# Reading a nanobody interface on a metallo-hydrolase

The starting design is a 125-residue nanobody that sits on a surface made mostly of loops in its target, an MBL fold metallo-hydrolase from Bacillales.

Target sequence: MQEGSSLRIYTFPLGPLQTNCYVVANEETNEAIIIDAGMHPGELLDKANEYEVQAILLTHAHFDHMGGLEQVRKKTGAPVYIHNAEQEWLTNPTLNGSSNWPMIGGPMTTDRAEHEVKDGDLLTFAGFNVQVMETPGHTPGGVSFLIGQELFSGDTLFAHSIGRTDLPGGNYEQLIRSIQEKLLPLPEETRVYPGHGPDTTIGFEKLHNPFIVETLR

Starting nanobody: DVQLVESGGGLVQPGGSLRLSCAASGFTFRYDTLGWFRQAPGKEREFIGAIFQYYNITYYADSEQGRFTISRDNSKNTLYLQMNSLRPEDTAVYYCAKVRDSWSNLDDDEDYNYWGQGTLVTVSS

A model of the two together, with the target as the first chain:
Amino acid sequence: MQEGSSLRIYTFPLGPLQTNCYVVANEETNEAIIIDAGMHPGELLDKANEYEVQAILLTHAHFDHMGGLEQVRKKTGAPVYIHNAEQEWLTNPTLNGSSNWPMIGGPMTTDRAEHEVKDGDLLTFAGFNVQVMETPGHTPGGVSFLIGQELFSGDTLFAHSIGRTDLPGGNYEQLIRSIQEKLLPLPEETRVYPGHGPDTTIGFEKLHNPFIVETLR
Amino acid sequence: DVQLVESGGGLVQPGGSLRLSCAASGFTFRYDTLGWFRQAPGKEREFIGAIFQYYNITYYADSEQGRFTISRDNSKNTLYLQMNSLRPEDTAVYYCAKVRDSWSNLDDDEDYNYWGQGTLVTVSS
């Protein structure tokens, strides 16, 4: 199966922060993966139930990206993958930031992920080859997933913006380096599916992103 | 120095509209959560709504009836409150405020640590 050209991506802005969570489906095999498991995941689960979910991949462990994780894990039976640096964040509401959000259900915790990922891993799920790229700076264990020409950037790169770096574990120079070294070298037609807001392309952000254009001068 | 300066208040007839502005300085505008409150004479400060600026998501008080809209212009570091279909009971001093770094409840004025001086809105014939 040729990855990227035959996949179907469903986007679900979930919960009070409208966090983009994704079902990436193989329509030929009826298998899928989930990327991020936000709060109030009912609509995502309704779509995911049409497929056999093979894995749940987390871009990072802020509460809005993992707040529905236990519900999604239990309903799908799929194993969870996260970067090692953020395993502890799943069990610690201060680290994942949920202790600051009691009005929407914080503090939040989940069980640890079954598996860990690292830079350069190539994983196969649902007939997709998933490349793992460490892109820290928004969080110390932030990763991006590349499937063919489809990049799931979490909170590293947004349309016309970048992830914030002022929360615990954030680092602006690190985030800029992650973008410059890991993301900008990708083909310009690479589609970016961020953790918040609309999708974009690497080519568009090279030309128009104020945080990137300034650093290229 | 964090500063918030409201403007745009004034006298308006019932059924009219006003747009309030809140000019902000002394912090990174695009990251912070800002809110609007009002205080009628002799009453407690009342939450209107807030914007999670980083996410561009607005949250309104449960009592809000869809007449007020919060927006912003990041290029001008300015928050707005568009008020339509104004009624005499909307007469109040309107405040913008910045949420504390550590907070529990957007509708609790104790969770805001910087406040503007307010702008008076009077709705009267």

All structures and binding changes here are computational predictions, not observations. Residues are numbered sequentially along each chain, not by an antibody scheme.

All three binding loops take part. In CDR1, Arg30 lies against target Phe211, and Tyr31 against target Arg164 and Asp166. In CDR2, Phe52, Tyr55 and Ile57 gather around target Leu17, while Tyr54 meets target Phe158, Gly163 and Arg164. In CDR3, Trp103, Ser104 and Leu106 cover the target loop from Trp101 to Met103.

Each step mutates the parent, meaning the best design so far.

## CDR2 and the surface around target Leu17

Step 1 introduces Y54F and I57H, which are predicted to lower binding. In the parent, Tyr54 hydrogen-bonds to the backbone of target Arg164, and Ile57 touches target Leu17 and Gln18. The variant has no reliable pose, so we can only infer a cost from removing the hydroxyl, putting a polar ring beside a leucine, or both.

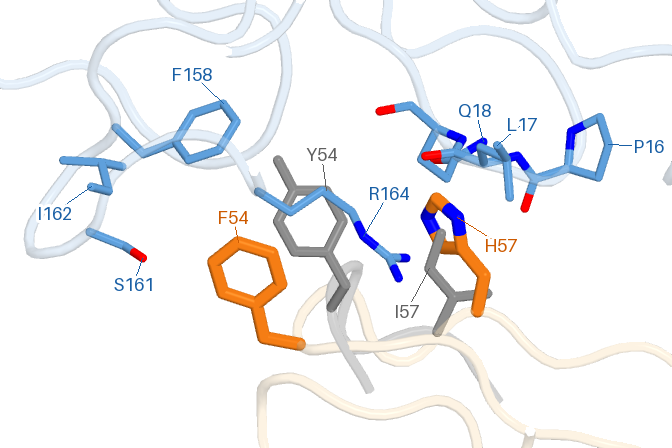
Y54F and I57H, with old side chains in gray, new ones in orange, and target residues, including Leu17 and Arg164, in blue. Only one of the repeated predictions is pictured each time, with dashes for its possible hydrogen bonds; the text counts only contacts that most of the models share.

Step 2 combines F29S, F52L, V99N and S102D, and the modelled variant binds more favorably than the parent. Leu52 keeps the phenylalanine's contact with target Trp101 but gives up target Leu17; the other three new residues make no lasting contact. The pose shifts, letting binder Arg30 hydrogen-bond to target Ser161 and the Ile162 backbone, and binder Trp103 reach target His62. This reseating may explain the gain. All four mutations carry forward.

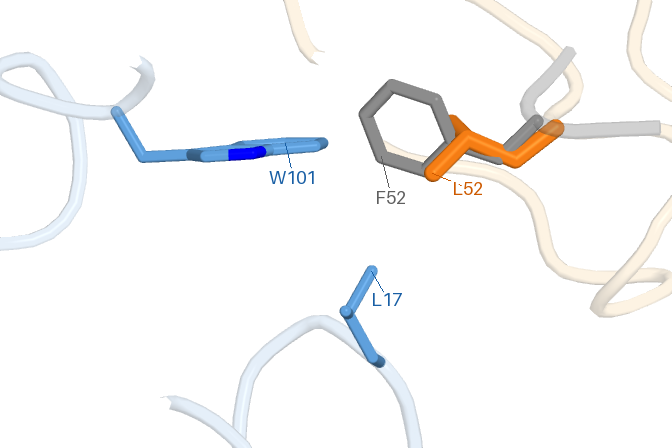
F52L beside target Leu17 and Trp101.

For step 3, Y54M with I57K, the predicted change in binding is a large decrease. The nanobody can no longer be placed with confidence. Methionine lacks the tyrosine's ring and hydroxyl, and lysine brings a charge to a position facing target Leu17, so either could be responsible.

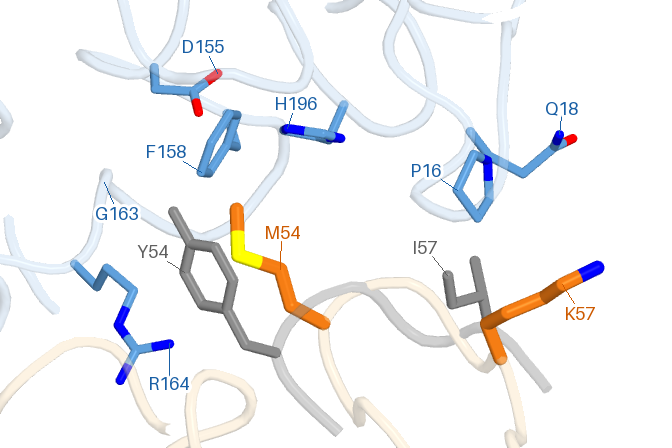
Y54M and I57K with target Gln18, Phe158 and Arg164.

In step 4, I57T, N99I, D101P and N113D give a predicted binder about equivalent to the parent. Thr57 still touches target Leu17, though not Gln18, and Pro101 loses a faint contact with target Asp166. Binder positions 99 and 113 stay off the target, while binder Tyr31 gains a hydrogen bond to the target Thr165 backbone. Threonine, branched like isoleucine, seems tolerable here, but the parent is retained.

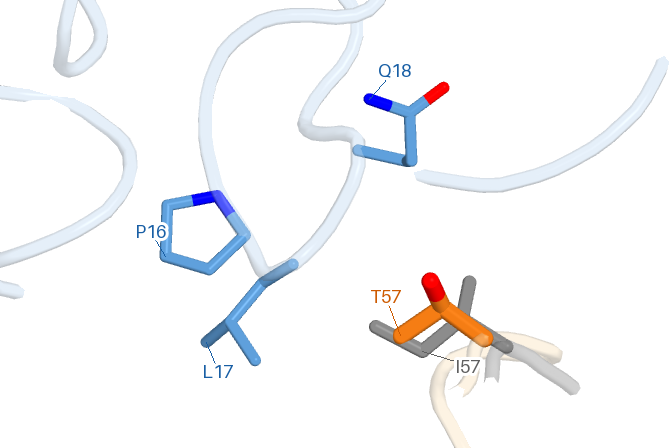
I57T beside target Pro16, Leu17 and Gln18.

In step 5, I57V and N105D boost predicted binding. Valine preserves the contacts with target Leu17 and Gln18, and Asp105 rests on target Pro102 as the asparagine does. A smaller hydrophobic residue apparently suffices at binder position 57, though these unchanged contacts do not explain the gain. Both mutations are kept.

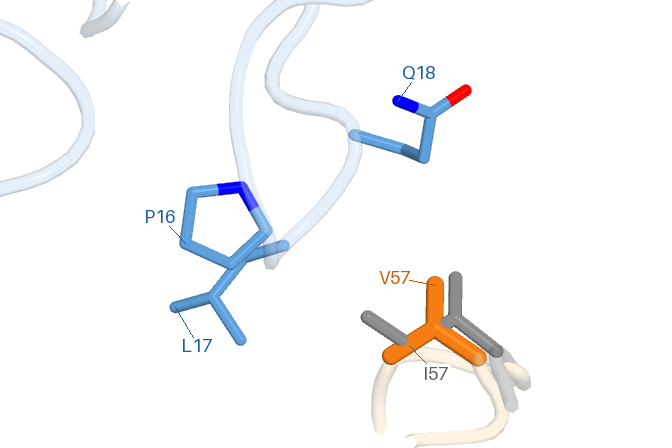
I57V beside target Pro16, Leu17 and Gln18.

## The edge of CDR3

Step 6, the R100P and D107E variant, shows improved binding in the model and becomes the parent. Neither arginine nor proline at binder position 100 holds a target contact, and Glu107 only grazes target Met103, which the aspartate does not steadily reach. Proline may restrict the loop to a useful shape, but the contacts offer little evidence.

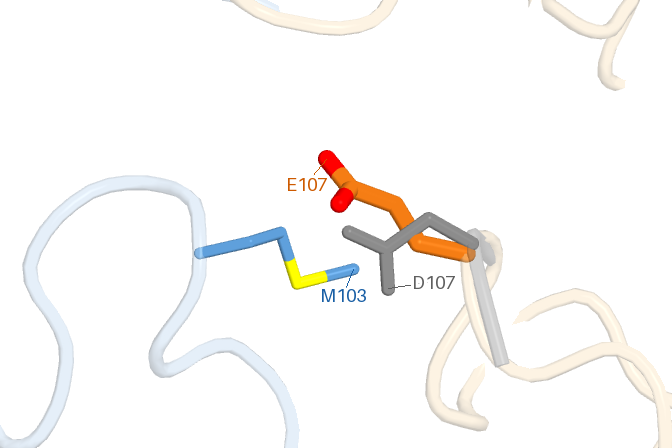
D107E near target Met103.

## Around target Arg164

Step 7 introduces Y54L and Y59N, which are expected to lower binding sharply. Leu54 still touches target Arg164 but loses the backbone hydrogen bond and the contacts with target Phe158 and Gly163. Asn59 gives up the tyrosine's contact with target Met103. Elsewhere, binder Leu52 and Trp103 leave target Trp101, and binder Val57 leaves target Leu17. New contacts, including a salt bridge from binder Asp101 to target Arg164, apparently cannot replace what the two rings provide.

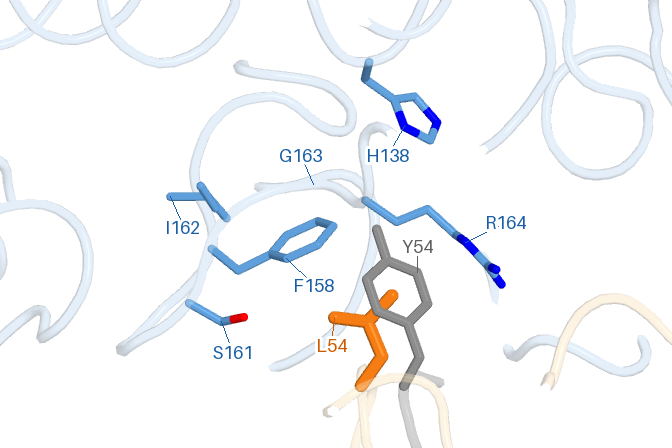
Y54L with target Phe158, Gly163 and Arg164.

Step 8 pairs Y31E with L106M, and the modelled variant binds less favorably than the parent. Met106 keeps the leucine's contact with target Met103. Glu31 likewise stays against target Arg164 and Asp166, but puts a negative charge close to that aspartate. Repulsion is a plausible cause, although the two mutations are not tested separately.

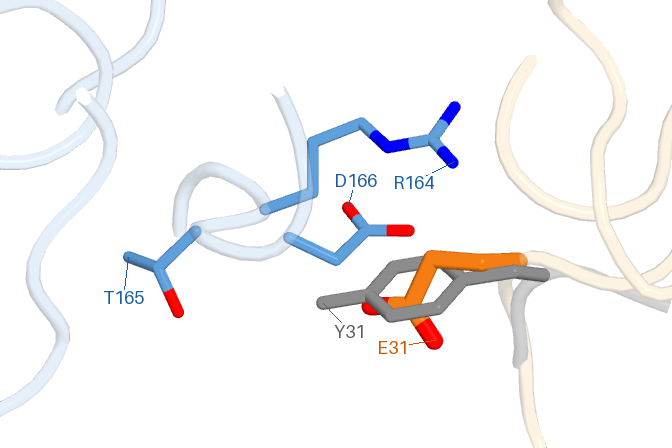
Y31E beside target Arg164, Thr165 and Asp166.

For step 9, with R30V, Y55F, Y59K and D102F, the computed change in binding is a large decrease. In the parent, Arg30 hydrogen-bonds to the target loop at Ser161, Tyr55 touches target Leu17 and His196, Tyr59 covers target Met103, and Asp102 forms a salt bridge with target Arg164. No dependable pose emerges for the variant. Several polar interactions become impossible at once, and the loss cannot be assigned to one mutation.

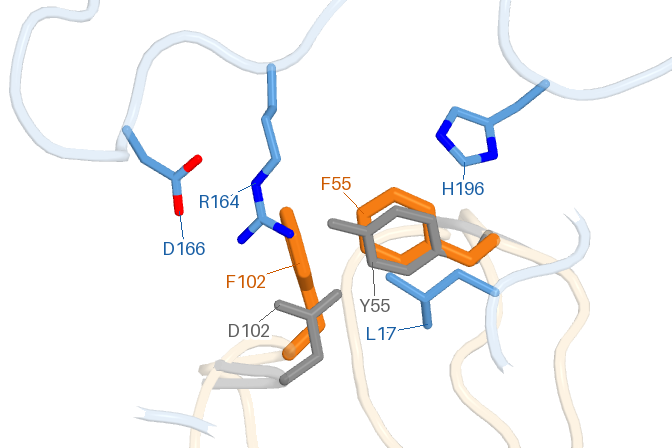
Y55F and D102F, overlaid on the parent's pose, with target Leu17, Arg164, Asp166 and His196.

## The flanks at target Phe211 and Met103

In step 10, R30G and S104T leave predicted binding about equivalent, and the parent stays. Glycine loses the arginine's hydrogen bonds and its contact with target Phe211. Thr104, like serine, only brushes target Asn100 and Met103, while binder Glu107 settles against that methionine. Binder Arg30 may therefore matter less than its contacts suggest, perhaps because exposed hydrogen bonds compete with water.

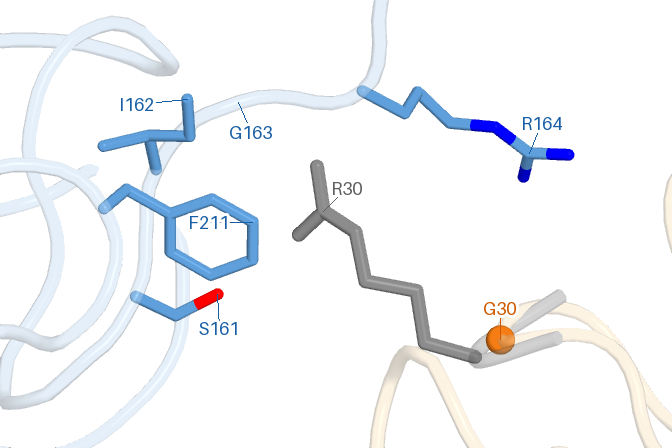
R30G with target Ser161, Ile162, Gly163 and Phe211.

In step 11, S104F and D111E boost predicted binding, and both are adopted. Phe104 only skims target Asn100 and Met103, as serine does, and binder position 111 remains out of contact. The benefit may be indirect: binder Tyr59 now hydrogen-bonds to the target Met103 backbone and touches target Ile104, while binder Asp101 forms a salt bridge with target Arg164.

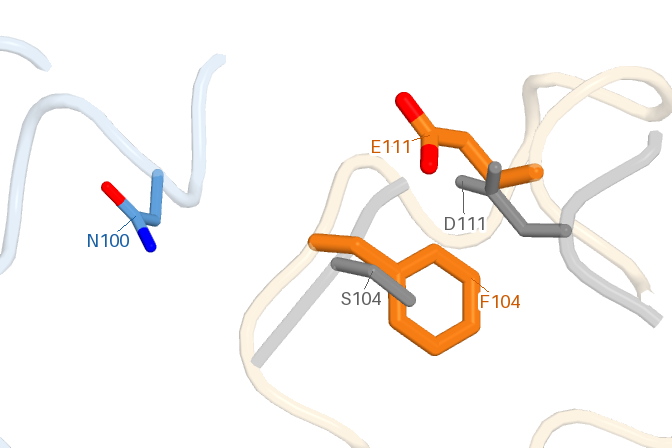
S104F and D111E, shown with target Asn100.

Step 12, the L52P and Y59R variant, shows greatly reduced binding in the model. Pro52 loses target Trp101, and Arg59 touches target Pro16 in place of Met103 and Ile104, without the tyrosine's hydrogen bond. Binder Val57 and Leu106 also lose hydrophobic contacts. Proline may distort CDR2, and a charged side chain probably suits this nonpolar patch less well than a ring.

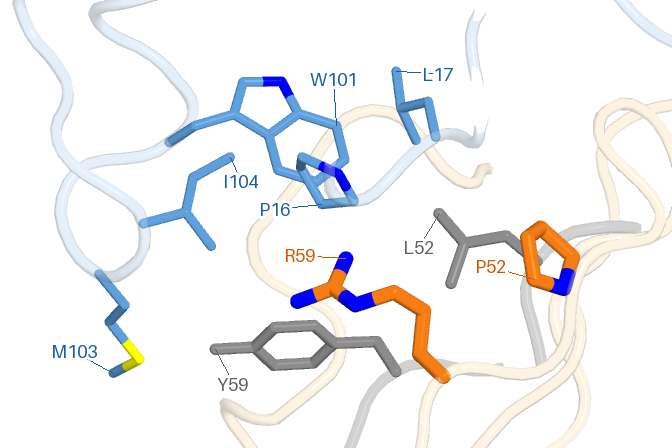
L52P and Y59R with target Pro16, Trp101, Met103 and Ile104.

## The CDR3 aspartates and their neighbors

Step 13 introduces D101E and F104A, which are predicted to lower binding. Glu101 keeps the charge but loses the salt bridge with target Arg164, suggesting that side-chain length matters. Ala104 only grazes target Pro102, and binder Tyr59, Asp105 and Glu107 each lose an interaction with that target loop. Either mutation could contribute.

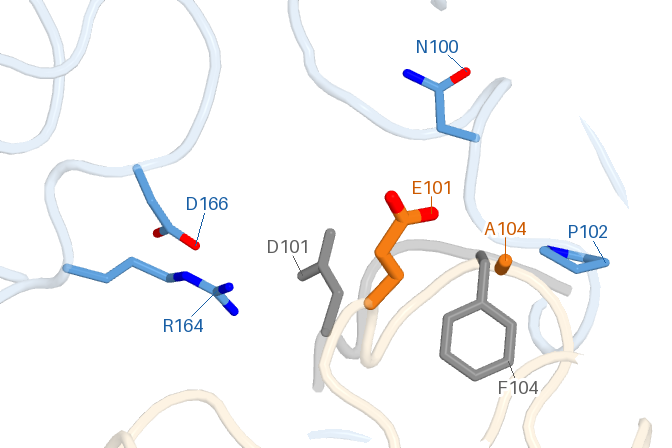
D101E and F104A with target Asn100, Pro102, Arg164 and Asp166.

Step 14 pairs Y54Q with D102W, and the modelled variant binds far less favorably than the parent. Both original residues hold target Arg164, one through its backbone and the other through its charge. The variant's placement is uncertain, but removing a ring and a carboxylate plausibly weakens both holds.

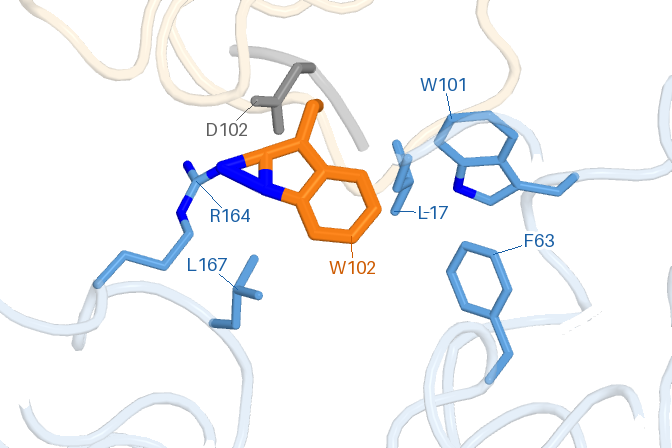
D102W with target Phe63, Trp101, Arg164 and Leu167.

For step 15, Y55Q with D102Q, the predicted change in binding is again a large decrease, with no trustworthy pose. Glutamine offers neither the aromatic surface that binder Tyr55 lays against target Leu17 and His196 nor the charge that binder Asp102 presents to target Arg164. Both losses may count.

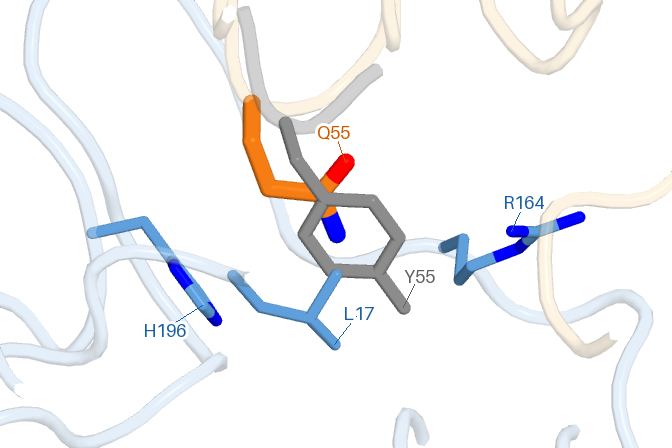
Y55Q with target Leu17, Arg164 and His196.

## The whole interface

The best design comes from step 11 and is predicted to bind far better than the start, with a confidently modelled interface. It carries F29S, F52L, I57V, V99N, R100P, S102D, S104F, N105D, D107E and D111E.

Final nanobody: DVQLVESGGGLVQPGGSLRLSCAASGFTSRYDTLGWFRQAPGKEREFIGAILQYYNVTYYADSEQGRFTISRDNSKNTLYLQMNSLRPEDTAVYYCAKNPDDWFDLEDDEEYNYWGQGTLVTVSS

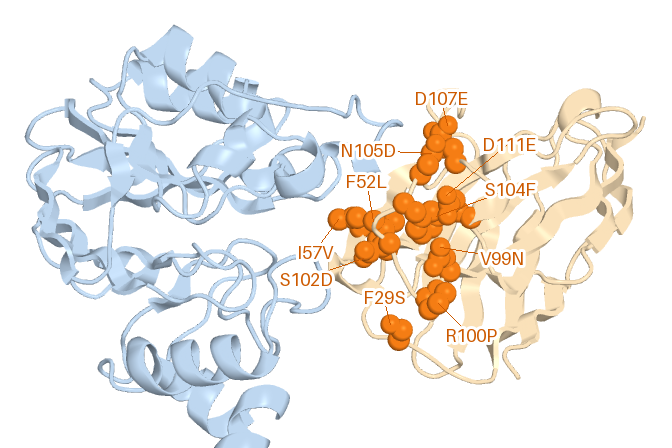
The final complex, with the target in pale blue, the binder in pale orange, and side chains that differ from the start as orange spheres.

Because every step changes several residues, preferences at single positions remain inferences. Around target Arg164, the predictions favor a binder with Tyr54, supplying a ring and a hydrogen bond, and short acidic side chains at 101 and 102. On the nonpolar surface formed by target Leu17, Trp101 and Met103, they favor binder tyrosines at 55 and 59, leucine at 52 and a small branched residue at 57. Binder Trp103, never mutated, nestles among target residues including His62, Phe63, Trp101 and Leu167, whereas binder Arg30 appears replaceable.

In the binder, the predictions argue against replacing the CDR2 tyrosines, putting proline at 52 or a positive charge at 57 or 59, lengthening Asp101, exchanging Asp102 for a larger neutral residue, or placing an acid at 31 beside target Asp166.